# Side-chain swaps in an antibody Fv against a winged-helix protein

The target was the ribonuclease R winged-helix domain-containing protein from Paraburkholderia.

Target sequence: MKRDQDLLWGILAVLEASEKGDENDDSIAAALGKTHPDVSFEAIRHHLLLLDDRGLAVQHGAGNWRITDIGHNAVASNPAHVTHMHTRLNQ

Starting Fv, numbered sequentially along each chain: VH: QVQLVQSGAEVKKPGASVKVSCKASGYTLTDYVIQWVRQAPGQGLEWMGEILPQTDYAEYTENFKDRVTMTRDTSTSTVYMELSSLRSEDTAVYYCARNYRRDGVVLPFAVWGQGTLVTVSS VL: DIQMTQSPSSLSASVGDRVTITCGASENIGDFLNWYQQKPGKAPKLLIYGASNLVDGVPSRFSGSGSGTDFTLTISSLQPEDFATYYCQNNLLSYFTFGQGTKVEIK

Every structure and binding outcome described here was computed, and none was measured in an experiment.

## Light CDR1 and the heavy-chain loops

Trial 1 evaluated heavy L52S/light F32L, which was predicted to hurt binding severely against the starting design, the first reference. Heavy Leu52 had rested on target His46 and Leu49, and light Phe32 on target Leu56, Ile70, Asn73 and Ala74. The variant could not be placed reliably on the target, so its contacts were unknown. Both swaps removed nonpolar surface, a plausible cause, but their effects could not be separated.

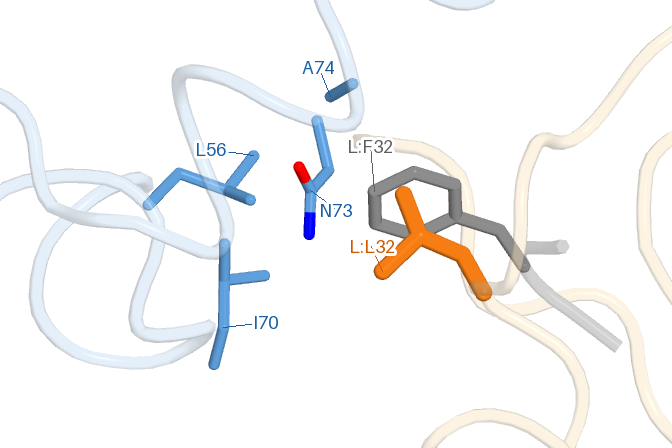
Light F32L beside target Leu56, Ile70, Asn73 and Ala74, with the old side chain gray, the new one orange and the target's residues blue. Throughout, dashed lines are the polar contacts of just the one model drawn; the text follows the consensus of the predictions, so the two can differ.

In trial 2, heavy Y32W/light F32I was expected to leave the Fv far less able to bind. Heavy Trp32 only grazed target Asp53, as the tyrosine had. Light Ile32 kept target Ala74 but lost Leu56, Ile70 and Asn73, suggesting that a short, branched side chain could not span the patch covered by the ring. Heavy Arg101 gained a hydrogen bond to the backbone of target Asp52, evidently too little to compensate.

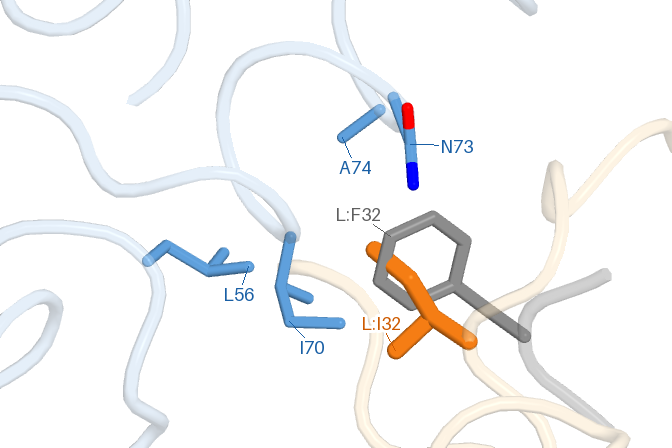
Light F32I with target Leu56, Ile70, Asn73 and Ala74.

Carrying heavy T55Y/N99E in trial 3, the Fv was predicted to be a much weaker binder than the reference. Heavy Thr55 had hydrogen-bonded to target His46, and heavy Asn99 to both the backbone and side chain of target Asp53. No trustworthy arrangement emerged for the variant. Glutamate would put a negative charge beside that aspartate, and tyrosine might crowd the histidine, though neither explanation was isolated.

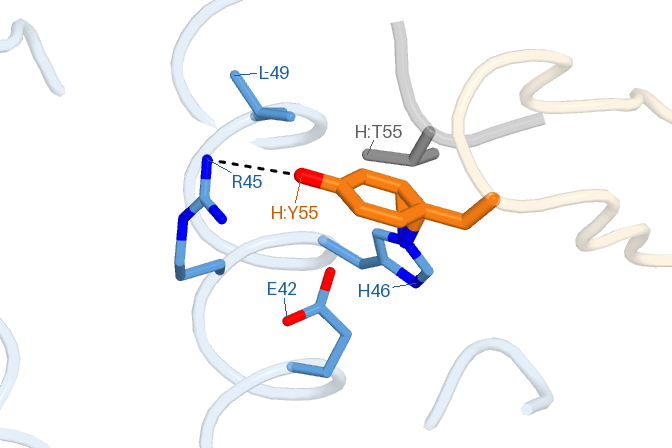
Heavy T55Y with target Glu42, Arg45, His46 and Leu49.

## The rim of the site and the light-chain aromatics

Predicted binding under heavy D31G, in trial 4, was improved. Both the aspartate and the glycine made only marginal contact with target Asp53. Elsewhere, heavy Val33 picked up target Leu50, and light Tyr95 let go of target Arg3. These shifts did not clearly explain the gain. Removing a negative charge near an acidic part of the target may have helped, as may glycine's backbone freedom. This variant became the reference.

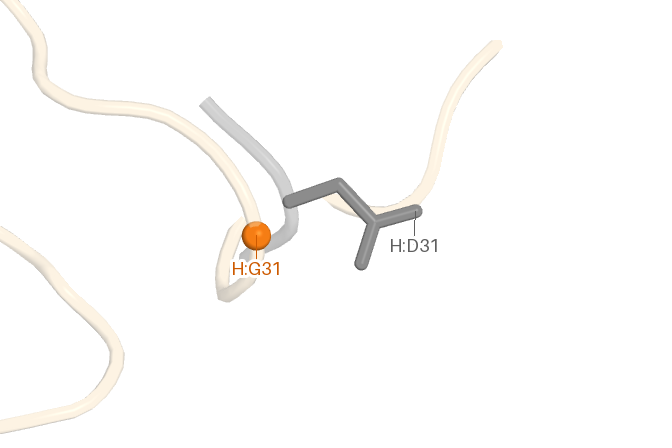
Heavy D31G, with no target residue near enough to be drawn.

Trial 5 tested light G30S/F96Y, which hurt modelled binding. Light position 30 stayed at the fringe of target Ser77, while light Tyr96 kept the ring's contact with target Arg54 and added a hydrogen bond to it. Heavy Tyr57 and Val106 gained packing, but heavy Val33 lost target Leu50, light Leu92 lost target Trp9, and light Asn28 lost a backbone hydrogen bond to target Asn78. The added bond apparently did not repay these disturbances, and the reference stayed.

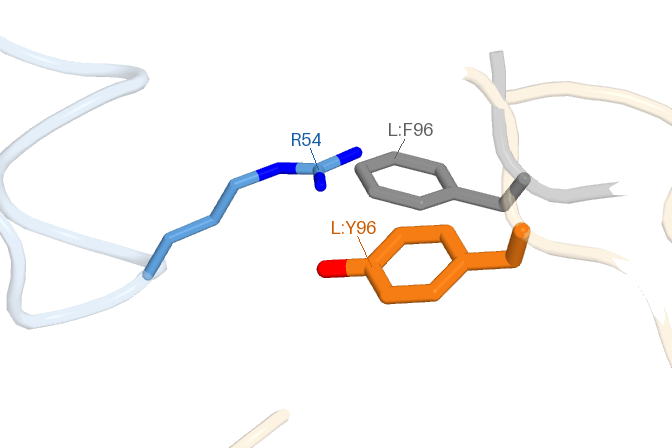
Light F96Y with target Arg54.

The light N28D/F32S variant of trial 6 was predicted to be far less able to bind. Light Asn28 had hydrogen-bonded to target Ser77 and Asn78, whereas the aspartate hardly reached either. Light Ser32 held no consistent contact where phenylalanine had covered target Ile70, Asn73 and Ala74. Neighbouring light Leu92 also lost target Ala74, and heavy Val33 and Thr55 lost packing. Light CDR1 seemed to have given up both its polar and its nonpolar grip.

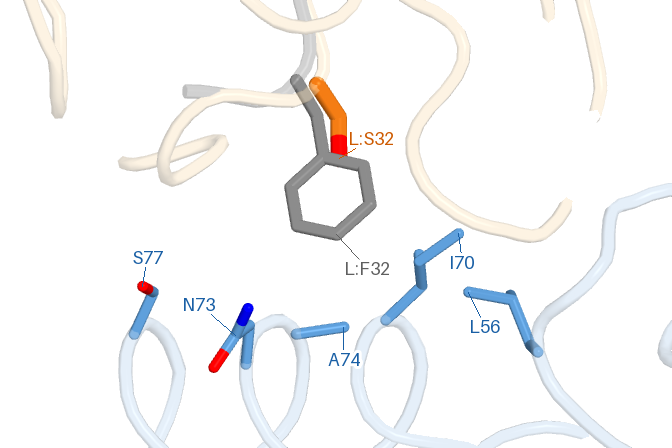
Light F32S with target Leu56, Ile70, Asn73, Ala74 and Ser77.

## Light CDR3 and the heavy residues around target Asp53

With light L93I/S94I in trial 7, the Fv was expected to be a stronger binder than the reference. Light Ile93 did what leucine had done, lying against target Leu8 and Trp9 and hydrogen-bonding through its backbone to target Arg54. Light Ile94 settled onto target Gln5 and Leu8, which serine had only brushed. This extra nonpolar cover on the target's first helix was a plausible source of the gain, although neither swap was tested alone. Both were carried into the new reference.

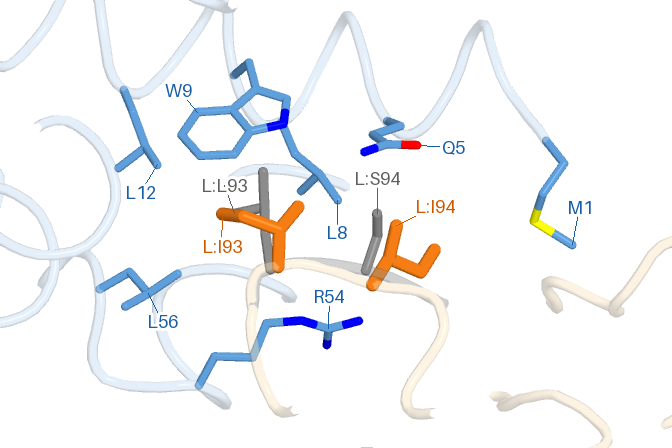
Light L93I/S94I with target Gln5, Leu8, Trp9, Leu12, Arg54 and Leu56.

Under heavy V33I/light F96M, in trial 8, computed binding was badly impaired. Heavy Ile33 retained valine's packing and backbone hydrogen bond with target Asp53 and also reached target Leu50. Light Met96 still touched target Arg54, but without a flat ring to lay against it. Light Ile93 gained target Leu56, while heavy Thr55 lost its hold on target His46 and heavy Glu59 lost its packing on target Asp4. The larger residue at heavy 33 may have nudged heavy CDR2 out of place, or the missing ring may have mattered. Neither swap was kept.

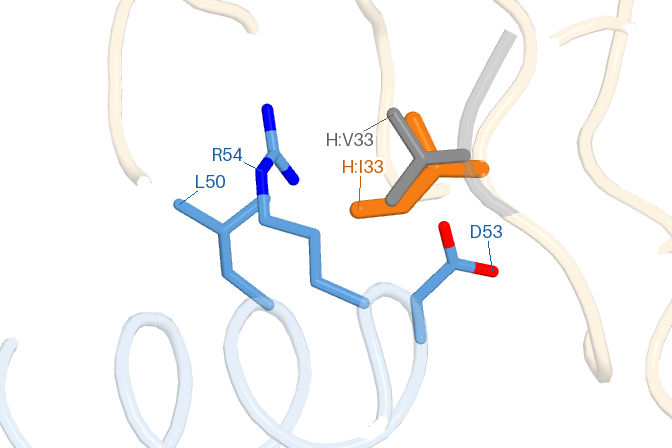
Heavy V33I with target Leu50, Asp53 and Arg54.

Trial 9 evaluated heavy N99D/light E27S, and the pair was predicted to hurt binding greatly. Light Glu27 had been peripheral, skimming target Asn78 and His81, whereas heavy Asn99 had been bonded directly to target Asp53. The variant gave no dependable model of the complex. Aspartate has nearly the shape of asparagine but replaces its hydrogen-bond donor with a negative charge, making heavy 99 the likelier culprit.

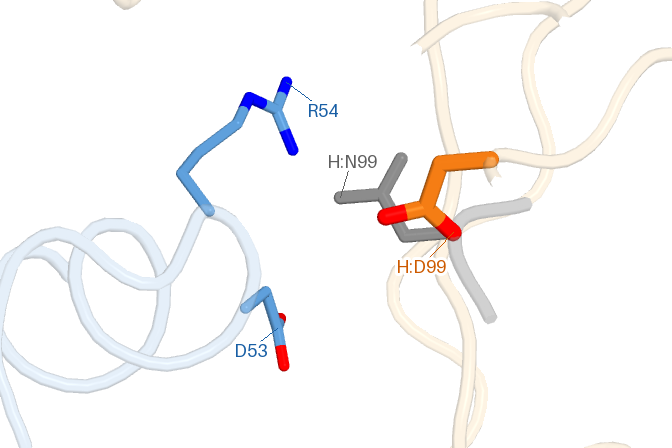
Heavy N99D with target Asp53 and Arg54.

In trial 10, heavy V33M/light I93L left the Fv, by prediction, much less able to bind. Restoring light Leu93 changed none of that position's contacts. Heavy Met33, like the earlier isoleucine, added target Leu50 while keeping Asp53. Heavy CDR2 again shifted its contacts: Thr55 lost packing on target His46, Glu59 moved from target Asp4 to Arg3, and Glu50 formed a salt bridge with that arginine. The repeated disturbance at target His46 suggested little spare room at heavy 33, and the reference stood.

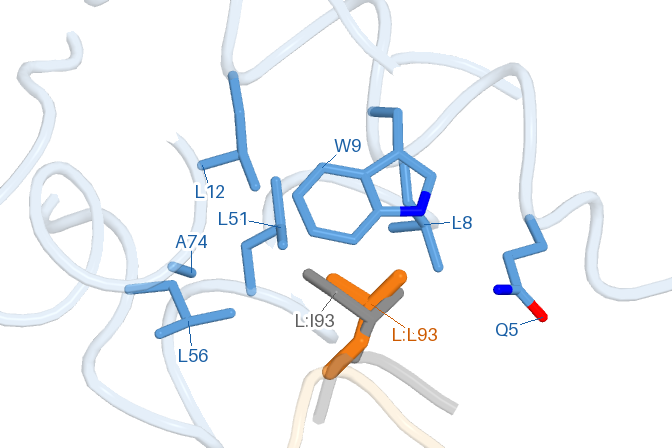
Light I93L with target Gln5, Leu8, Trp9, Leu12, Leu51, Leu56 and Ala74.

## Light CDR3 and the target's N-terminal end

Carrying heavy E59W/light I93V in trial 11, the Fv was predicted to bind about as well as the reference. Heavy Trp59 lay against target Arg3 and removed the like-charge pairing of glutamate with target Asp4. Light Val93 kept the isoleucine's contacts and added target Leu12 and Leu56. Meanwhile, heavy Arg101 traded its bonds to target Asp52 for a salt bridge with Asp53. Gains and losses may have cancelled, and the swaps were not carried forward.

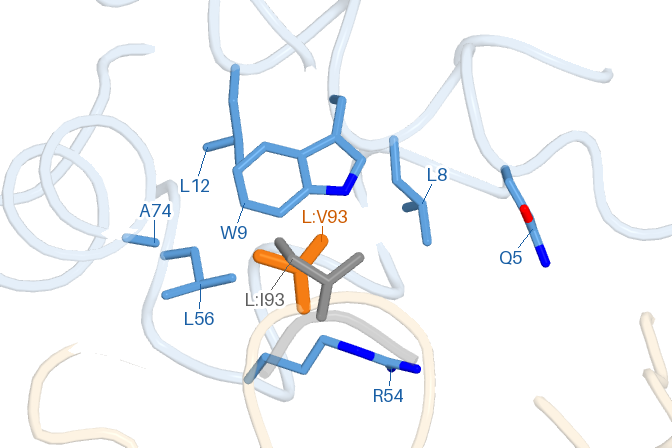
Light I93V with target Gln5, Leu8, Trp9, Leu12, Arg54, Leu56 and Ala74.

Modelled binding under light I93T/I94F, in trial 12, was impaired. Light Thr93 kept the backbone hydrogen bond to target Arg54 but no longer packed against target Leu8 and Trp9. Light Phe94 spread beyond target Gln5 and Leu8 to Trp9, Leu51, Arg54 and Leu56, and the loop gained backbone hydrogen bonds. However, the salt bridge between heavy Glu50 and target Arg54 disappeared. Broader contact apparently could not make up for a polar residue at light 93 and the lost charge pair, so the reference was unchanged.

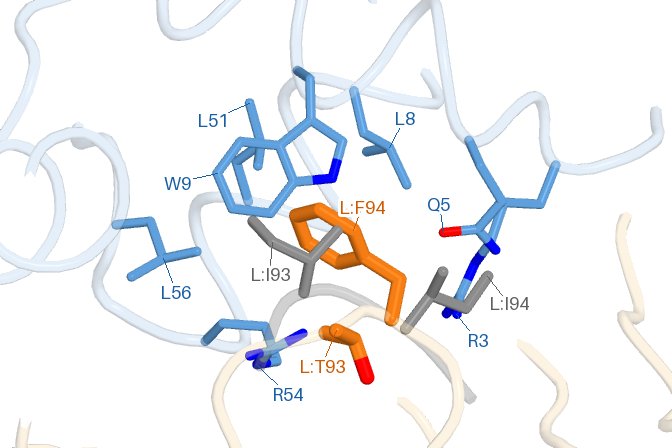
Light I93T/I94F with target Arg3, Gln5, Leu8, Trp9, Leu51, Arg54 and Leu56.

Trial 13 tested light I93L/F96D, which was computed to hurt binding. Light Leu93 again matched the isoleucine's contacts, while light Asp96 exchanged packing on target Arg54 for a salt bridge. That arginine already had a partner in heavy Glu50, so another acid may have offered less than the ring it replaced. A cost from the leucine could not be excluded, and both swaps were dropped.

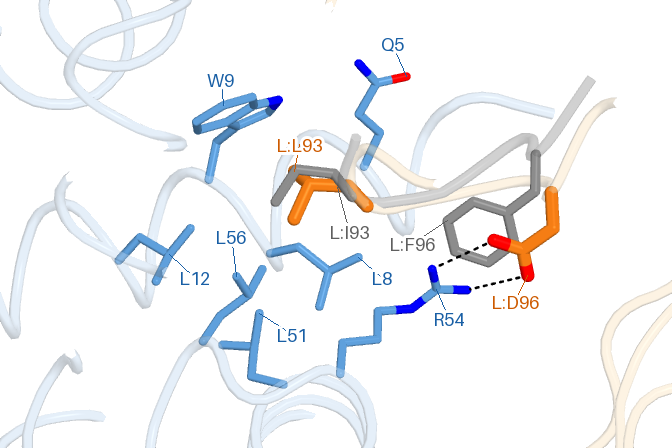
Light I93L/F96D with target Leu8, Trp9, Leu12, Leu51, Arg54 and Leu56.

## The heavy-chain loops and the light contact with target Trp9

The heavy Y32H/Y57I variant of trial 14 was expected to be better able to bind. Heavy His32 remained at the margin of target Asp53. Heavy Ile57 stayed against target His46 but gave up the tyrosine's contact with target Ala43. Farther away, light Asp1 formed a salt bridge with target Lys2, and light Tyr95 moved from target Met1 to Lys2. The local contacts did not explain the gain, though the distant charge pair may have contributed. This variant became the reference.

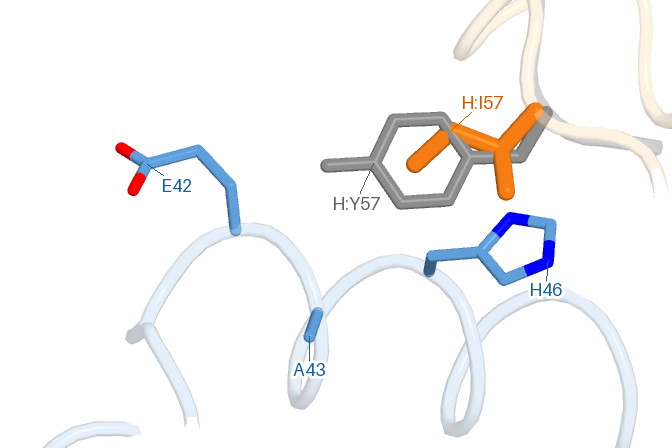
Heavy Y57I with target Glu42, Ala43 and His46.

With heavy N99F/light L92F in trial 15, the Fv was predicted to be a weaker binder than the reference. Heavy Phe99 leaned on target Arg54 but could not replace the asparagine's hydrogen bonds to target Asp53. Light Phe92 kept target Trp9 and Ala74 and extended to Ser77 and Asn78. Light Ile93 gained packing too, but heavy Val106 lost target Arg54, and the contacts with target Lys2 vanished. Added bulk seemed a poor trade for well-placed polar bonds, and neither swap was kept.

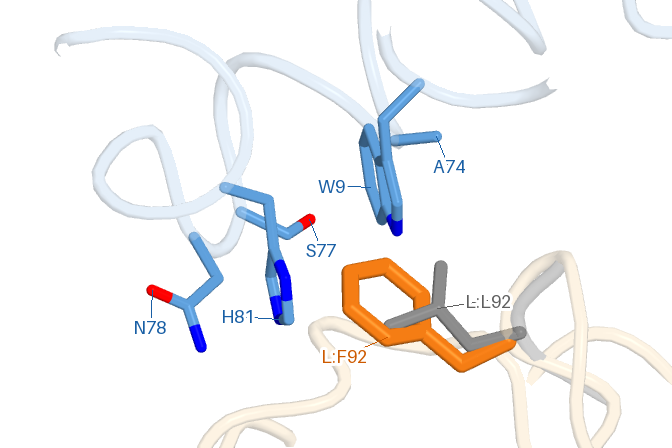
Light L92F with target Trp9, Ala74, Ser77, Asn78 and His81.

## What the predictions favored

The best design was the reference from trial 14, carrying heavy D31G/Y32H/Y57I and light L93I/S94I. It was predicted to bind far better than the starting Fv, with a confidently modelled interface.

Its sequence: VH: QVQLVQSGAEVKKPGASVKVSCKASGYTLTGHVIQWVRQAPGQGLEWMGEILPQTDIAEYTENFKDRVTMTRDTSTSTVYMELSSLRSEDTAVYYCARNYRRDGVVLPFAVWGQGTLVTVSS VL: DIQMTQSPSSLSASVGDRVTITCGASENIGDFLNWYQQKPGKAPKLLIYGASNLVDGVPSRFSGSGSGTDFTLTISSLQPEDFATYYCQNNLIIYFTFGQGTKVEIK

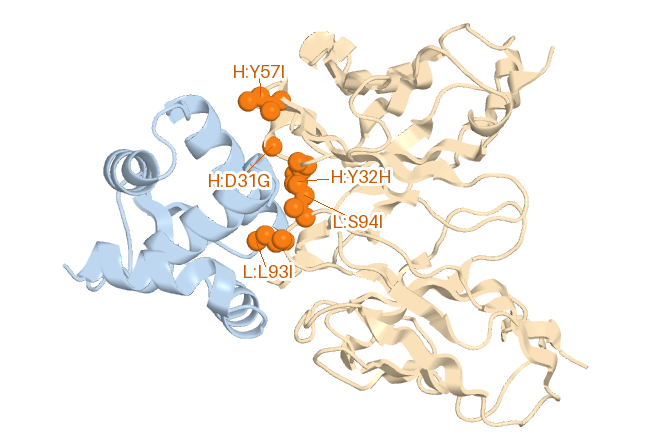
The whole final complex, with the target pale blue, the binder pale orange and the side chains that differ from the start shown as orange spheres.

Most swaps came in pairs, so preferences at single positions remained inferences. At the centre, the predictions favored a neutral hydrogen-bond donor, heavy Asn99, and a compact heavy Val33 against target Asp53. Target Arg54 was best served by an acid at heavy 50 and a plain aromatic ring at light 96. Heavy Leu52, Thr55 and Ile57 surrounded target His46, while heavy Arg101 paired with target Asp52.

On the light side, the predictions favored Phe32 across target Leu56, Ile70, Asn73 and Ala74, with Asn28 bonding to target Ser77. The target's first helix, around Leu8 and Trp9, suited medium-sized aliphatic residues at light 92 to 94.

The changes to avoid were those seen only in variants with weaker predicted binding: an acid or a ring at heavy 99, anything tried that was larger than valine at heavy 33, a polar residue at light 93, and replacement of either light-chain phenylalanine at 32 or 96. The predicted gains came from designs that preserved these central contacts while adding nonpolar cover at light 94 or trimming the rim, including removal of the acid at heavy 31.